The target was a putative Se/S carrier protein-like domain-containing protein from Carboxydocella, or possibly one domain of it. Its binding site was a largely helical surface, approached here by a nanobody of 113 residues. All structures and outcomes described here were predicted computationally, and none was measured in an experiment.

Target sequence: MIRELIKLKNFCCLVFSSAQQALAAEHIVDTRALPALIIPTPRIITASCGLSLKCRLEDEATVTAVLRAEGIEPEACYICTEGQLPVLKWKGT

Starting nanobody sequence: DVQLVESGGGLVQPGGSLRLSCAASESILSINFLAWYRQGPGEQRELVAVILNSGGTWYADSVKGRFTISRDNAKNMVYLLMSNLRPEDTAVYYCNRAVNAPWGQGTQVTVSS

Predicted starting complex, target first:
């Protein structure tokens, strides 16, 4: 699973408003065994924090919902595709 | 392997209520979270609600205020209480513990006048 995530070239990137929020999200991913991986925020994405969560496109809705149920609202979600500019999927409120 | 079985669907008029059930083959305390999904005709499956083993919940905007997810640990059941149902809620409803876990048969909810 995690090896597949590392190699994944088409993915969702959840960005966070602070390093504290990003690290809390990483902890939730670990404790809830979510199919997501902490990564450096891609340089082309303007975000408040340099840490992001990477997950499969089909997993993003569930990963986000679990984070929100824990009280974590990601700043935004981008669809990242190799060789293309990231596309904004949604912004958090 | 945890087995999850959906039930409680049916035909209901707009504005009506229905309670869906998700029966688990083992203790739901050991399941990190359970989620309800739905798939309308010709549509992709969408996430509707999540409940964590700690009690935290989340709802999609389209159902917030109308649907309630809950759990009964003693019966190993998770429920979805659907109120004020609308035709757009028509779908097959599934419960699952993870996106990559096998899907059950689901339970059909039809909202029609």
């Amino acid at each position: 699973m995690i090896r597949e995530l590392i190699k994944l070239k088409n993915f969702c990137c959840l960005v966070f408003s602070s390093a504290q929020q990003a690290l809390a999200a990483e902890h939730i991913v670990d404790t809830r065994a979510l199919p997501a991986l902490i990564i450096p925020t891609p340089r082309i994405i303007t975000a408040s924090c340099g840490l992001s969560l990477k997950c499969r496109l089909e997993d993003e809705a569930t990963v986000t919902a679990v984070l929100r149920a824990e009280g974590i609202e990601p700043e935004a979600c981008y669809i990242c595709t190799e060789g293309q500019l990231p596309v904004l999927k949604w912004k958090g409120t | 392997d945890v087995q999850l079985v959906e039930s409680g669907g049916g035909l209901v008029q707009p504005g009506g209520s229905l309670r869906l059930s998700c029966a688990a083959s083992e203790s739901i305390l050991s399941i990190n979270f359970l989620a309800w999904y739905r798939q309308g005709p010709g549509e992709q499956r969408e996430l509707v609600a999540v409940i964590l083993n700690s009690g935290g919940t989340w709802y999609a905007d389209s159902v917030k205020g109308r649907f309630t997810i809950s759990r009964d640990n003693a019966k190993n059941m998770v429920y979805l209480l659907m109120s004020n149902l609308r035709p757009e809620d028509t779908a097959v409803y599934y419960c699952n513990r993870a996106v990559n876990a096998p899907w059950g048969q689901g339970t059909q909810v039809t909202v029609s006048s």

In the starting complex, the binder's Asn32, Asn53 and Ser54 formed hydrogen bonds with target Arg32. Binder residues Phe33, Tyr37, Leu47, Leu52 and Trp58 lay along the target helix spanning Ala61 to Glu70, while Val99 and Asn100 of CDR3 reached target Arg56, Asp59 and Thr62. Each variant was built on the current lead, initially this design, and compared with it.

The first variant, L52D, replaced a CDR2 leucine that rested against target Arg32, Ala69 and Glu70. Predicted affinity fell sharply, and the nanobody could no longer be placed reliably. Although an arginine was nearby, aspartate probably gave up nonpolar contact while bringing negative charge close to target Glu70.

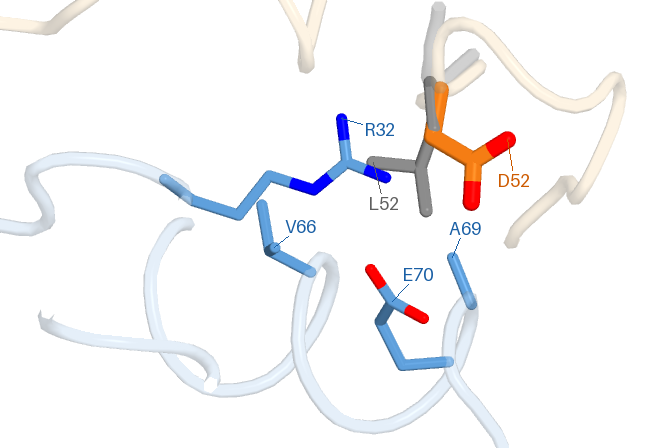
L52D is overlaid on the starting pose, with the old side chain in gray, the new one in orange and target Arg32, Val66, Ala69 and Glu70 in blue. The close-ups each come from a single predicted structure, whose polar contacts are dashed; the text follows the consensus of the predictions, so the two can differ.

N53D altered the neighbouring CDR2 asparagine, a hydrogen-bonding partner of target Arg32. The modelled interaction got stronger, and this variant became the current lead. Asp53 formed a salt bridge with the same arginine. Aspartate is nearly the same shape as asparagine, so it likely added charge attraction without disturbing the fit.

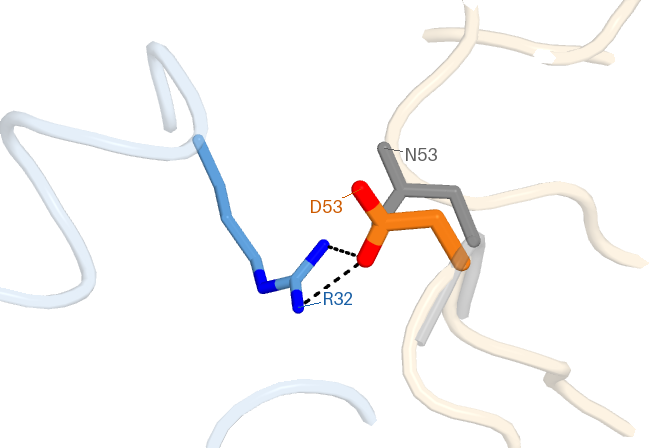
N53D is shown beside target Arg32.

In D53A, that salt-bridging aspartate was exchanged for alanine. The result was a large decrease in predicted affinity, with no dependable binding pose. A methyl group offers neither the charge of aspartate nor the hydrogen bonding of asparagine, which suggested that a polar link to target Arg32 helped anchor the loop.

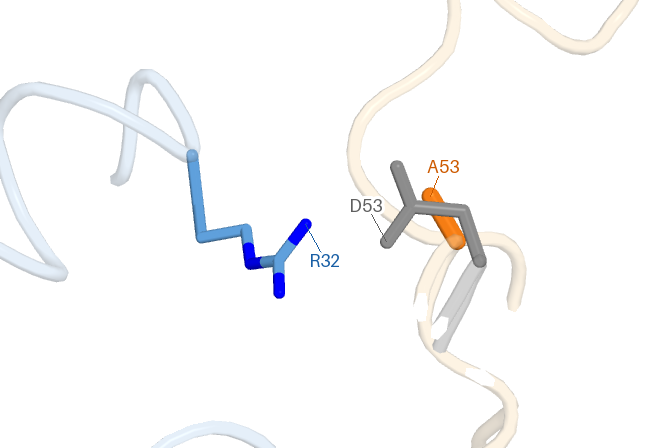
D53A is shown with target Arg32.

L52F placed an aromatic ring where the binder's leucine met target Arg32, Ala69 and Glu70. It was predicted to destabilize the complex greatly, and the binding geometry became uncertain. Hydrophobicity alone was apparently insufficient, perhaps because the broad, rigid ring did not fit the space occupied by leucine.

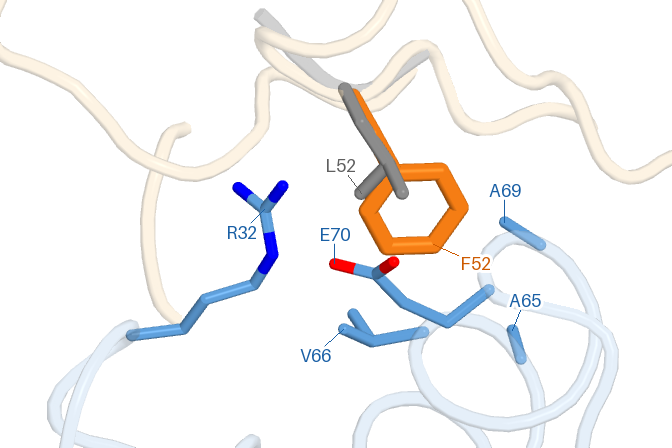
L52F is superimposed on the lead's pose among target Arg32, Ala65, Val66, Ala69 and Glu70.

D53S/G56R/V99I changed two loops at once. In CDR2, Asp53 paired with target Arg32 and Gly56 grazed target Ala69, while Val99 in CDR3 lay against target Pro35, Asp59 and Thr62. The modelled interaction became much weaker, leaving no trustworthy contacts to inspect. Removal of the salt bridge was a plausible contributor, but its effect could not be separated from those of the other replacements.

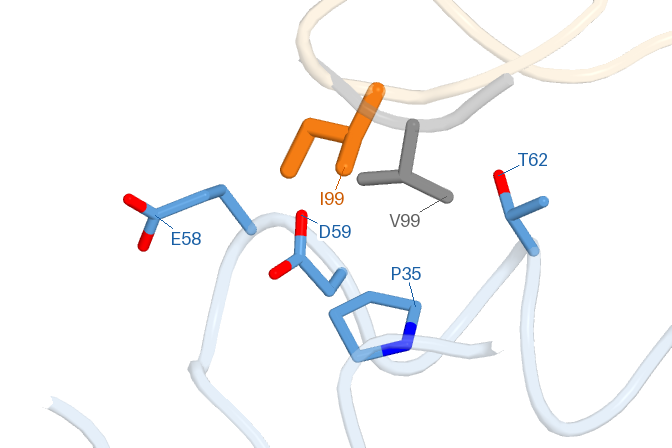
V99I is overlaid on the lead's pose near target Pro35, Glu58, Asp59 and Thr62.

The next variant was L29E/D53N/V99I. Leu29 in CDR1 had no persistent contact with the target, whereas the binder's Asp53 and Val99 made the contacts just described. Predicted affinity dropped steeply, and no reliable pose emerged. Because asparagine at binder position 53 had supported a defined interface in the starting design, L29E, V99I or the combination probably added to the loss.

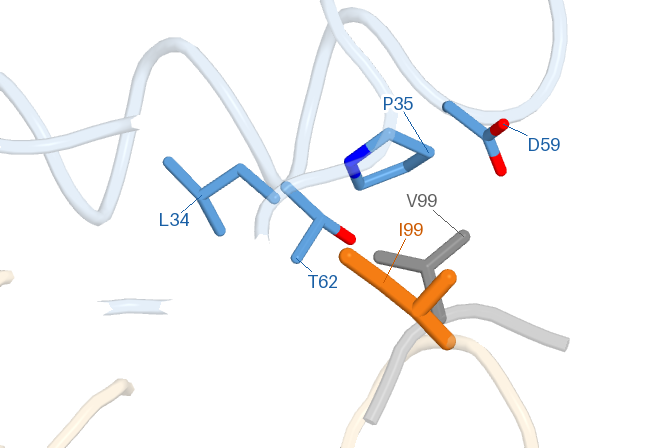
V99I is shown with target Leu34, Pro35, Asp59 and Thr62.

D53S/S54D/G56E redistributed negative charge within CDR2, where Asp53 engaged target Arg32, Ser54 lightly touched the same arginine and Gly56 just reached target Ala69. Predicted affinity decreased greatly, and the nanobody's position was unresolved. In this combination, nearby acids did not substitute for Asp53, suggesting that the placement of the charge mattered more than the net charge of the loop.

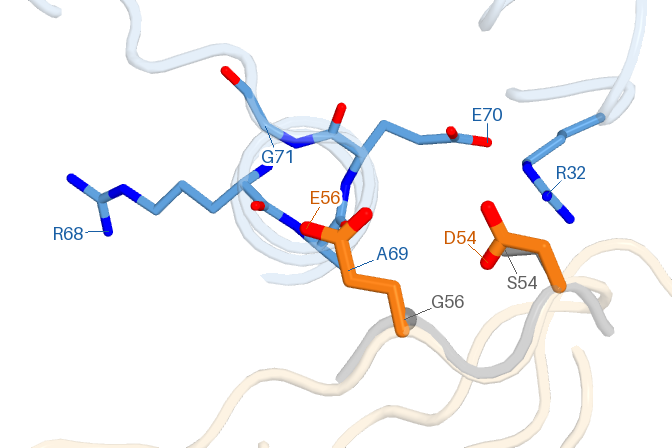
G56E and S54D are laid onto the lead's pose beside target Arg32, Arg68, Ala69 and Glu70.

In CDR1, N32D replaced an asparagine that leaned on target Arg32 and shared a backbone hydrogen bond with it. Predicted affinity was essentially unchanged, so the current lead was retained. Asp32 kept those contacts and added a salt bridge to the arginine. The cost of stripping water from a charged group may have offset the new attraction.

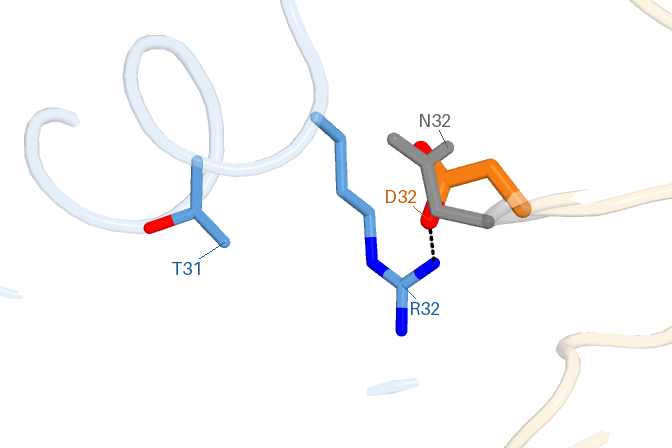
The binder's N32D is shown next to target Thr31 and Arg32.

F33H altered the adjacent CDR1 residue, whose ring sat against target Leu34, Thr62 and Val66. The modelled interaction weakened severely, and no well-defined complex was obtained. Histidine is also aromatic, but it is smaller and more polar, and it probably matched this mostly nonpolar patch poorly.

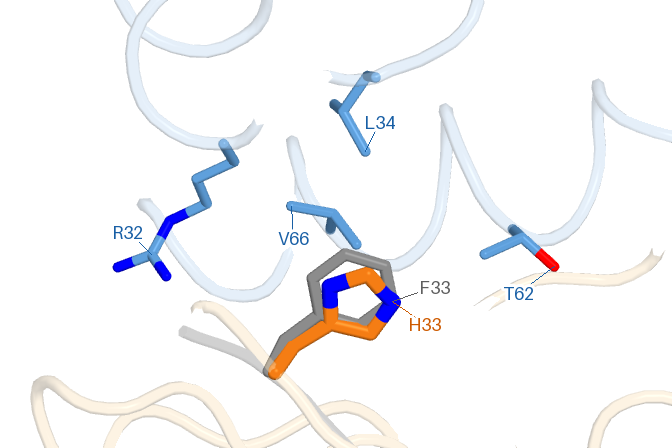
F33H is superimposed on the lead's pose with target Arg32, Leu34, Thr62 and Val66.

L52G/D53T/N100F replaced the CDR2 leucine and aspartate that both contacted target Arg32, together with a CDR3 asparagine that only brushed target Arg56 and Asp59. A large fall in predicted affinity followed, without a credible pose. Losing both the leucine side chain and the salt bridge could account for this, so little could be concluded about phenylalanine at binder position 100.

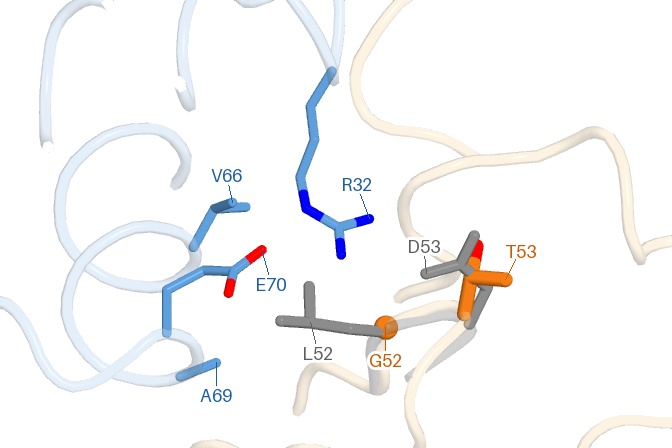
L52G and D53T are overlaid on the lead's pose near target Arg32, Val66, Ala69 and Glu70.

V50N/L52I/V99M involved three aliphatic binder residues. Val50 in CDR2 made marginal contact with target Ala65 and Val66, Leu52 met target Arg32, Ala69 and Glu70, and Val99 met target Pro35, Asp59 and Thr62. Together the replacements were predicted to destabilize the complex markedly, and its geometry was left in doubt. Added polarity at position 50, altered branching at 52 or extra length at 99 could each have been responsible.

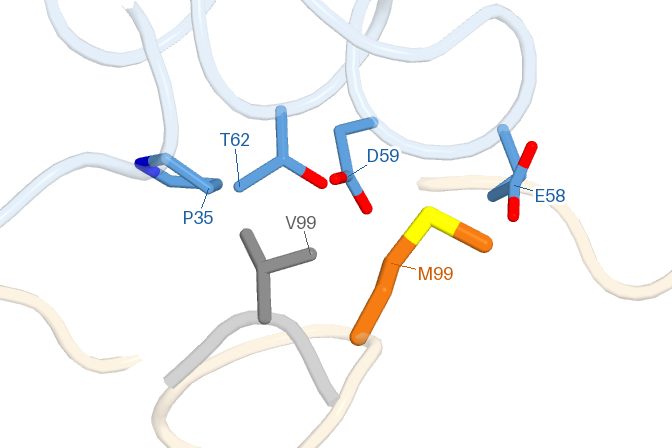
V99M is laid onto the lead's pose beside target Pro35, Glu58, Asp59 and Thr62.

D53Y/G56F/N100M enlarged the binder residue paired with target Arg32 and two peripheral ones, Gly56 near target Ala69 and Asn100 near target Arg56 and Asp59. Predicted affinity decreased. The nanobody adopted a different pose, with its Tyr53 against target Ile6, Phe56 against target Pro40 and Leu51, and Met100 against target His27. Trading the charged anchor for hydrophobic bulk may have favored this other arrangement, which was not carried forward.

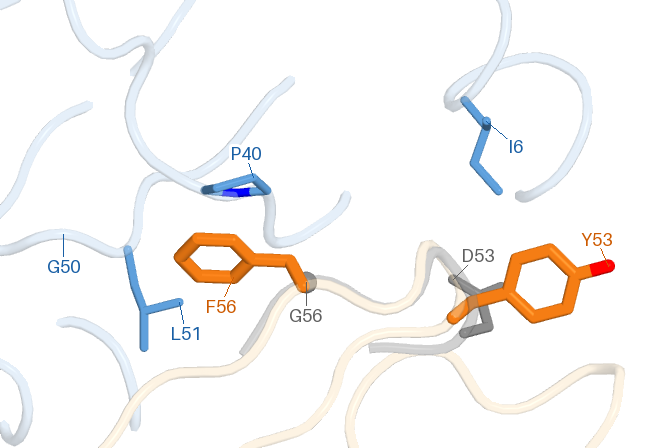
D53Y and G56F are shown with target Ile6, Pro40, Gly50 and Leu51, with the earlier binder laid onto the variant's pose.

W58I exchanged the CDR2 tryptophan covering target Ala65, Arg68 and Ala69 for a branched aliphatic residue. The modelled interaction got far weaker, and the binder had no dependable placement. Isoleucine branches close to the backbone, and that shape may have suited the local structure or the facing helix poorly.

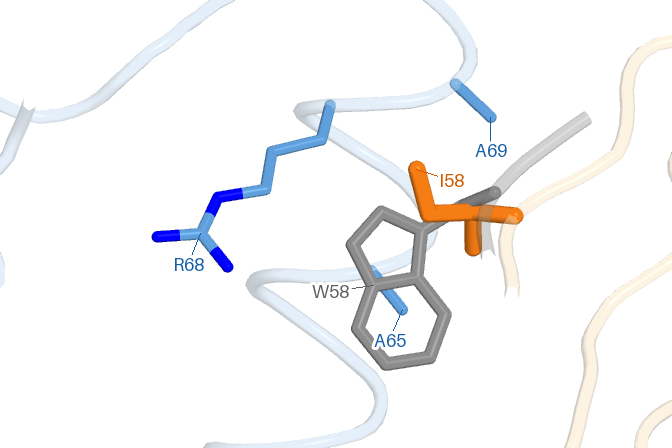
W58I is shown against target Ala65, Arg68 and Ala69.

W58N put a small polar amide in place of the same tryptophan, again opposite target Ala65, Arg68 and Ala69. Predicted affinity rose sharply, making N53D/W58N the current lead. Asn58 touched the same target residues, and the binder's Val50 now settled against target Ala65. A compact side chain may have let the surfaces sit closer. Smaller size had not been enough for isoleucine, however, and the contacts alone did not explain the difference.

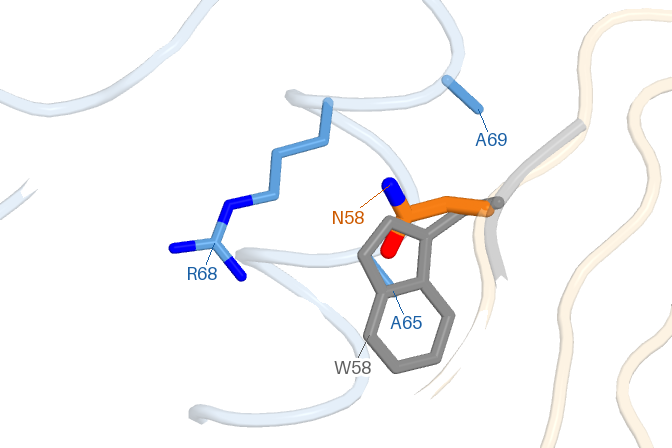
W58N is shown against target Ala65, Arg68 and Ala69.

On this background, L52R introduced a long, positive side chain where the binder's leucine contacted target Arg32, Ala69 and Glu70. Predicted affinity fell a long way, and no pose could be assigned with confidence. Any attraction to target Glu70 was presumably outweighed by crowding or by repulsion from target Arg32. As with aspartate and phenylalanine, the result pointed to a need for leucine's shape and nonpolar character.

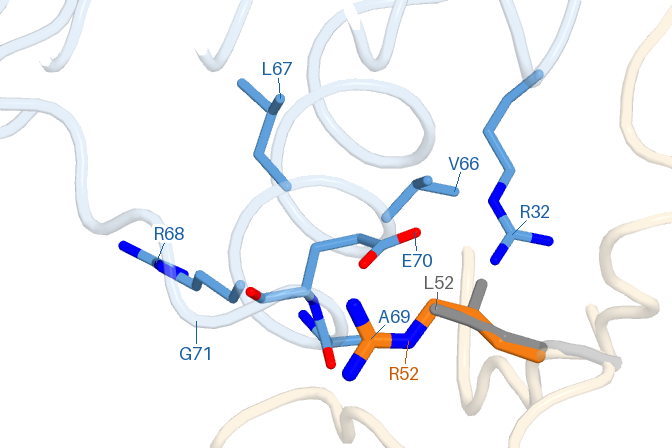
L52R is overlaid on the lead's pose with target Arg32 and Val66 through Gly71.

N32W returned to the CDR1 asparagine that lay against target Arg32 and made a backbone hydrogen bond with it. The replacement was predicted to destabilize the complex substantially. Trp32 reached target Arg32, Leu34 and Val66, but the hydrogen bond disappeared. The binder also lost the packing of Phe33 with target Leu34, Leu52 with target Arg32 and Val99 with target Asp59. The bulky indole seemed to gain its contacts at the expense of established ones.

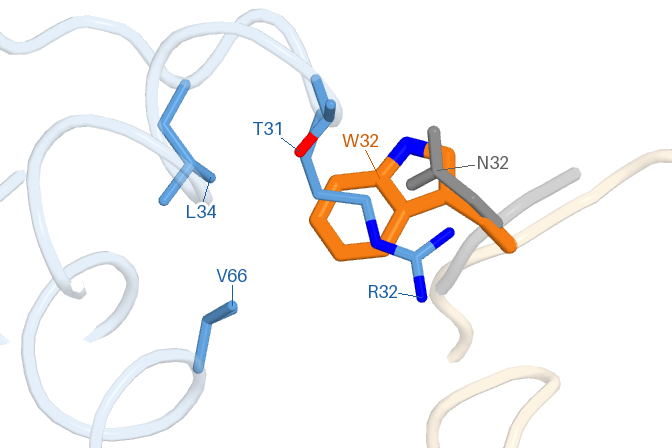
The binder's N32W is shown among target Thr31, Arg32, Leu34 and Val66.

N32D/A98P/V99P combined a replacement of that same asparagine with two in CDR3, where Ala98 had no consistent target contact and Val99 rested on target Asp59 and Thr62. Predicted affinity increased, and all three replacements passed into the current lead. Asp32 kept the backbone hydrogen bond and formed a salt bridge with target Arg32, while Pro98 and Pro99 only skimmed target Thr62 and Met1, respectively. Elsewhere in the binder, Leu47 gained contact with target Ala65, and Arg97 formed a hydrogen bond to the backbone of target Arg32. Since proline restricts backbone motion, the pair may have held CDR3 in a favorable shape. N32D alone had been neutral in an earlier lead, but no single replacement could be credited here.

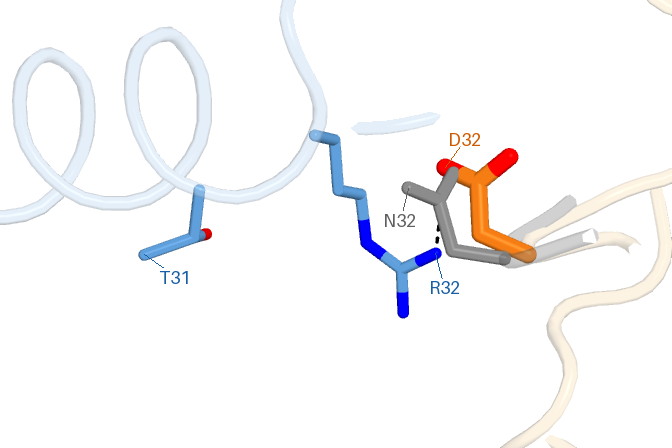
The binder's N32D is shown with target Thr31 and Arg32.

P98S replaced the CDR3 proline that lightly touched target Thr62. The modelled interaction became weaker, and the proline was kept. Ser98 made no lasting target contact, and although the binder's Pro99 now pressed against target Thr62, the recently gained contacts of its Leu47 and Arg97 were lost. This supported an indirect role for Pro98, probably through the conformation of the loop.

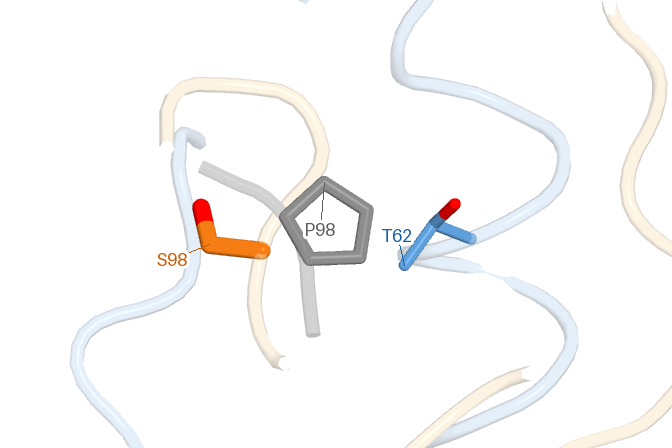
P98S is shown near target Thr62.

The best design overall was therefore N32D/N53D/W58N/A98P/V99P. Its predicted affinity was far higher than that of the starting nanobody, and its interface was modelled with confidence.

Final nanobody sequence: DVQLVESGGGLVQPGGSLRLSCAASESILSIDFLAWYRQGPGEQRELVAVILDSGGTNYADSVKGRFTISRDNAKNMVYLLMSNLRPEDTAVYYCNRPPNAPWGQGTQVTVSS

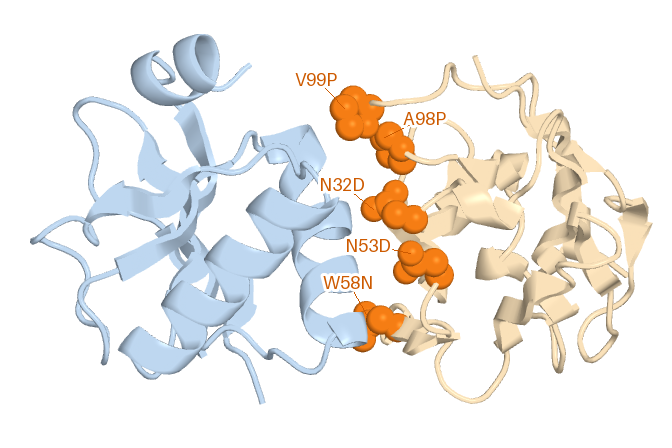
The whole final complex is shown with the target in pale blue, the binder in pale orange and the side chains that differ from the start as orange spheres.

Taken together, the predictions favored a binder that surrounded target Arg32 and fitted closely against the adjacent helix. The arginine was best met by aspartate at binder position 53, accompanied by Asp32 and by a hydrogen bond from Arg97 to the target backbone. Nonpolar packing was carried by the binder's Phe33, over target Leu34, Thr62 and Val66, and by its Leu52, against target Arg32, Ala69 and Glu70. At binder position 58, a compact asparagine was preferred to tryptophan or isoleucine, and at 98 proline was preferred to serine despite making little contact. The binder's Tyr37, Leu47 and Val50 completed the interface along the helix, although none was varied alone. The predictions argued against removing or relocating the charge at position 53, introducing charge or an aromatic ring at 52, using a more polar ring at 33, and crowding position 32 with a large side chain.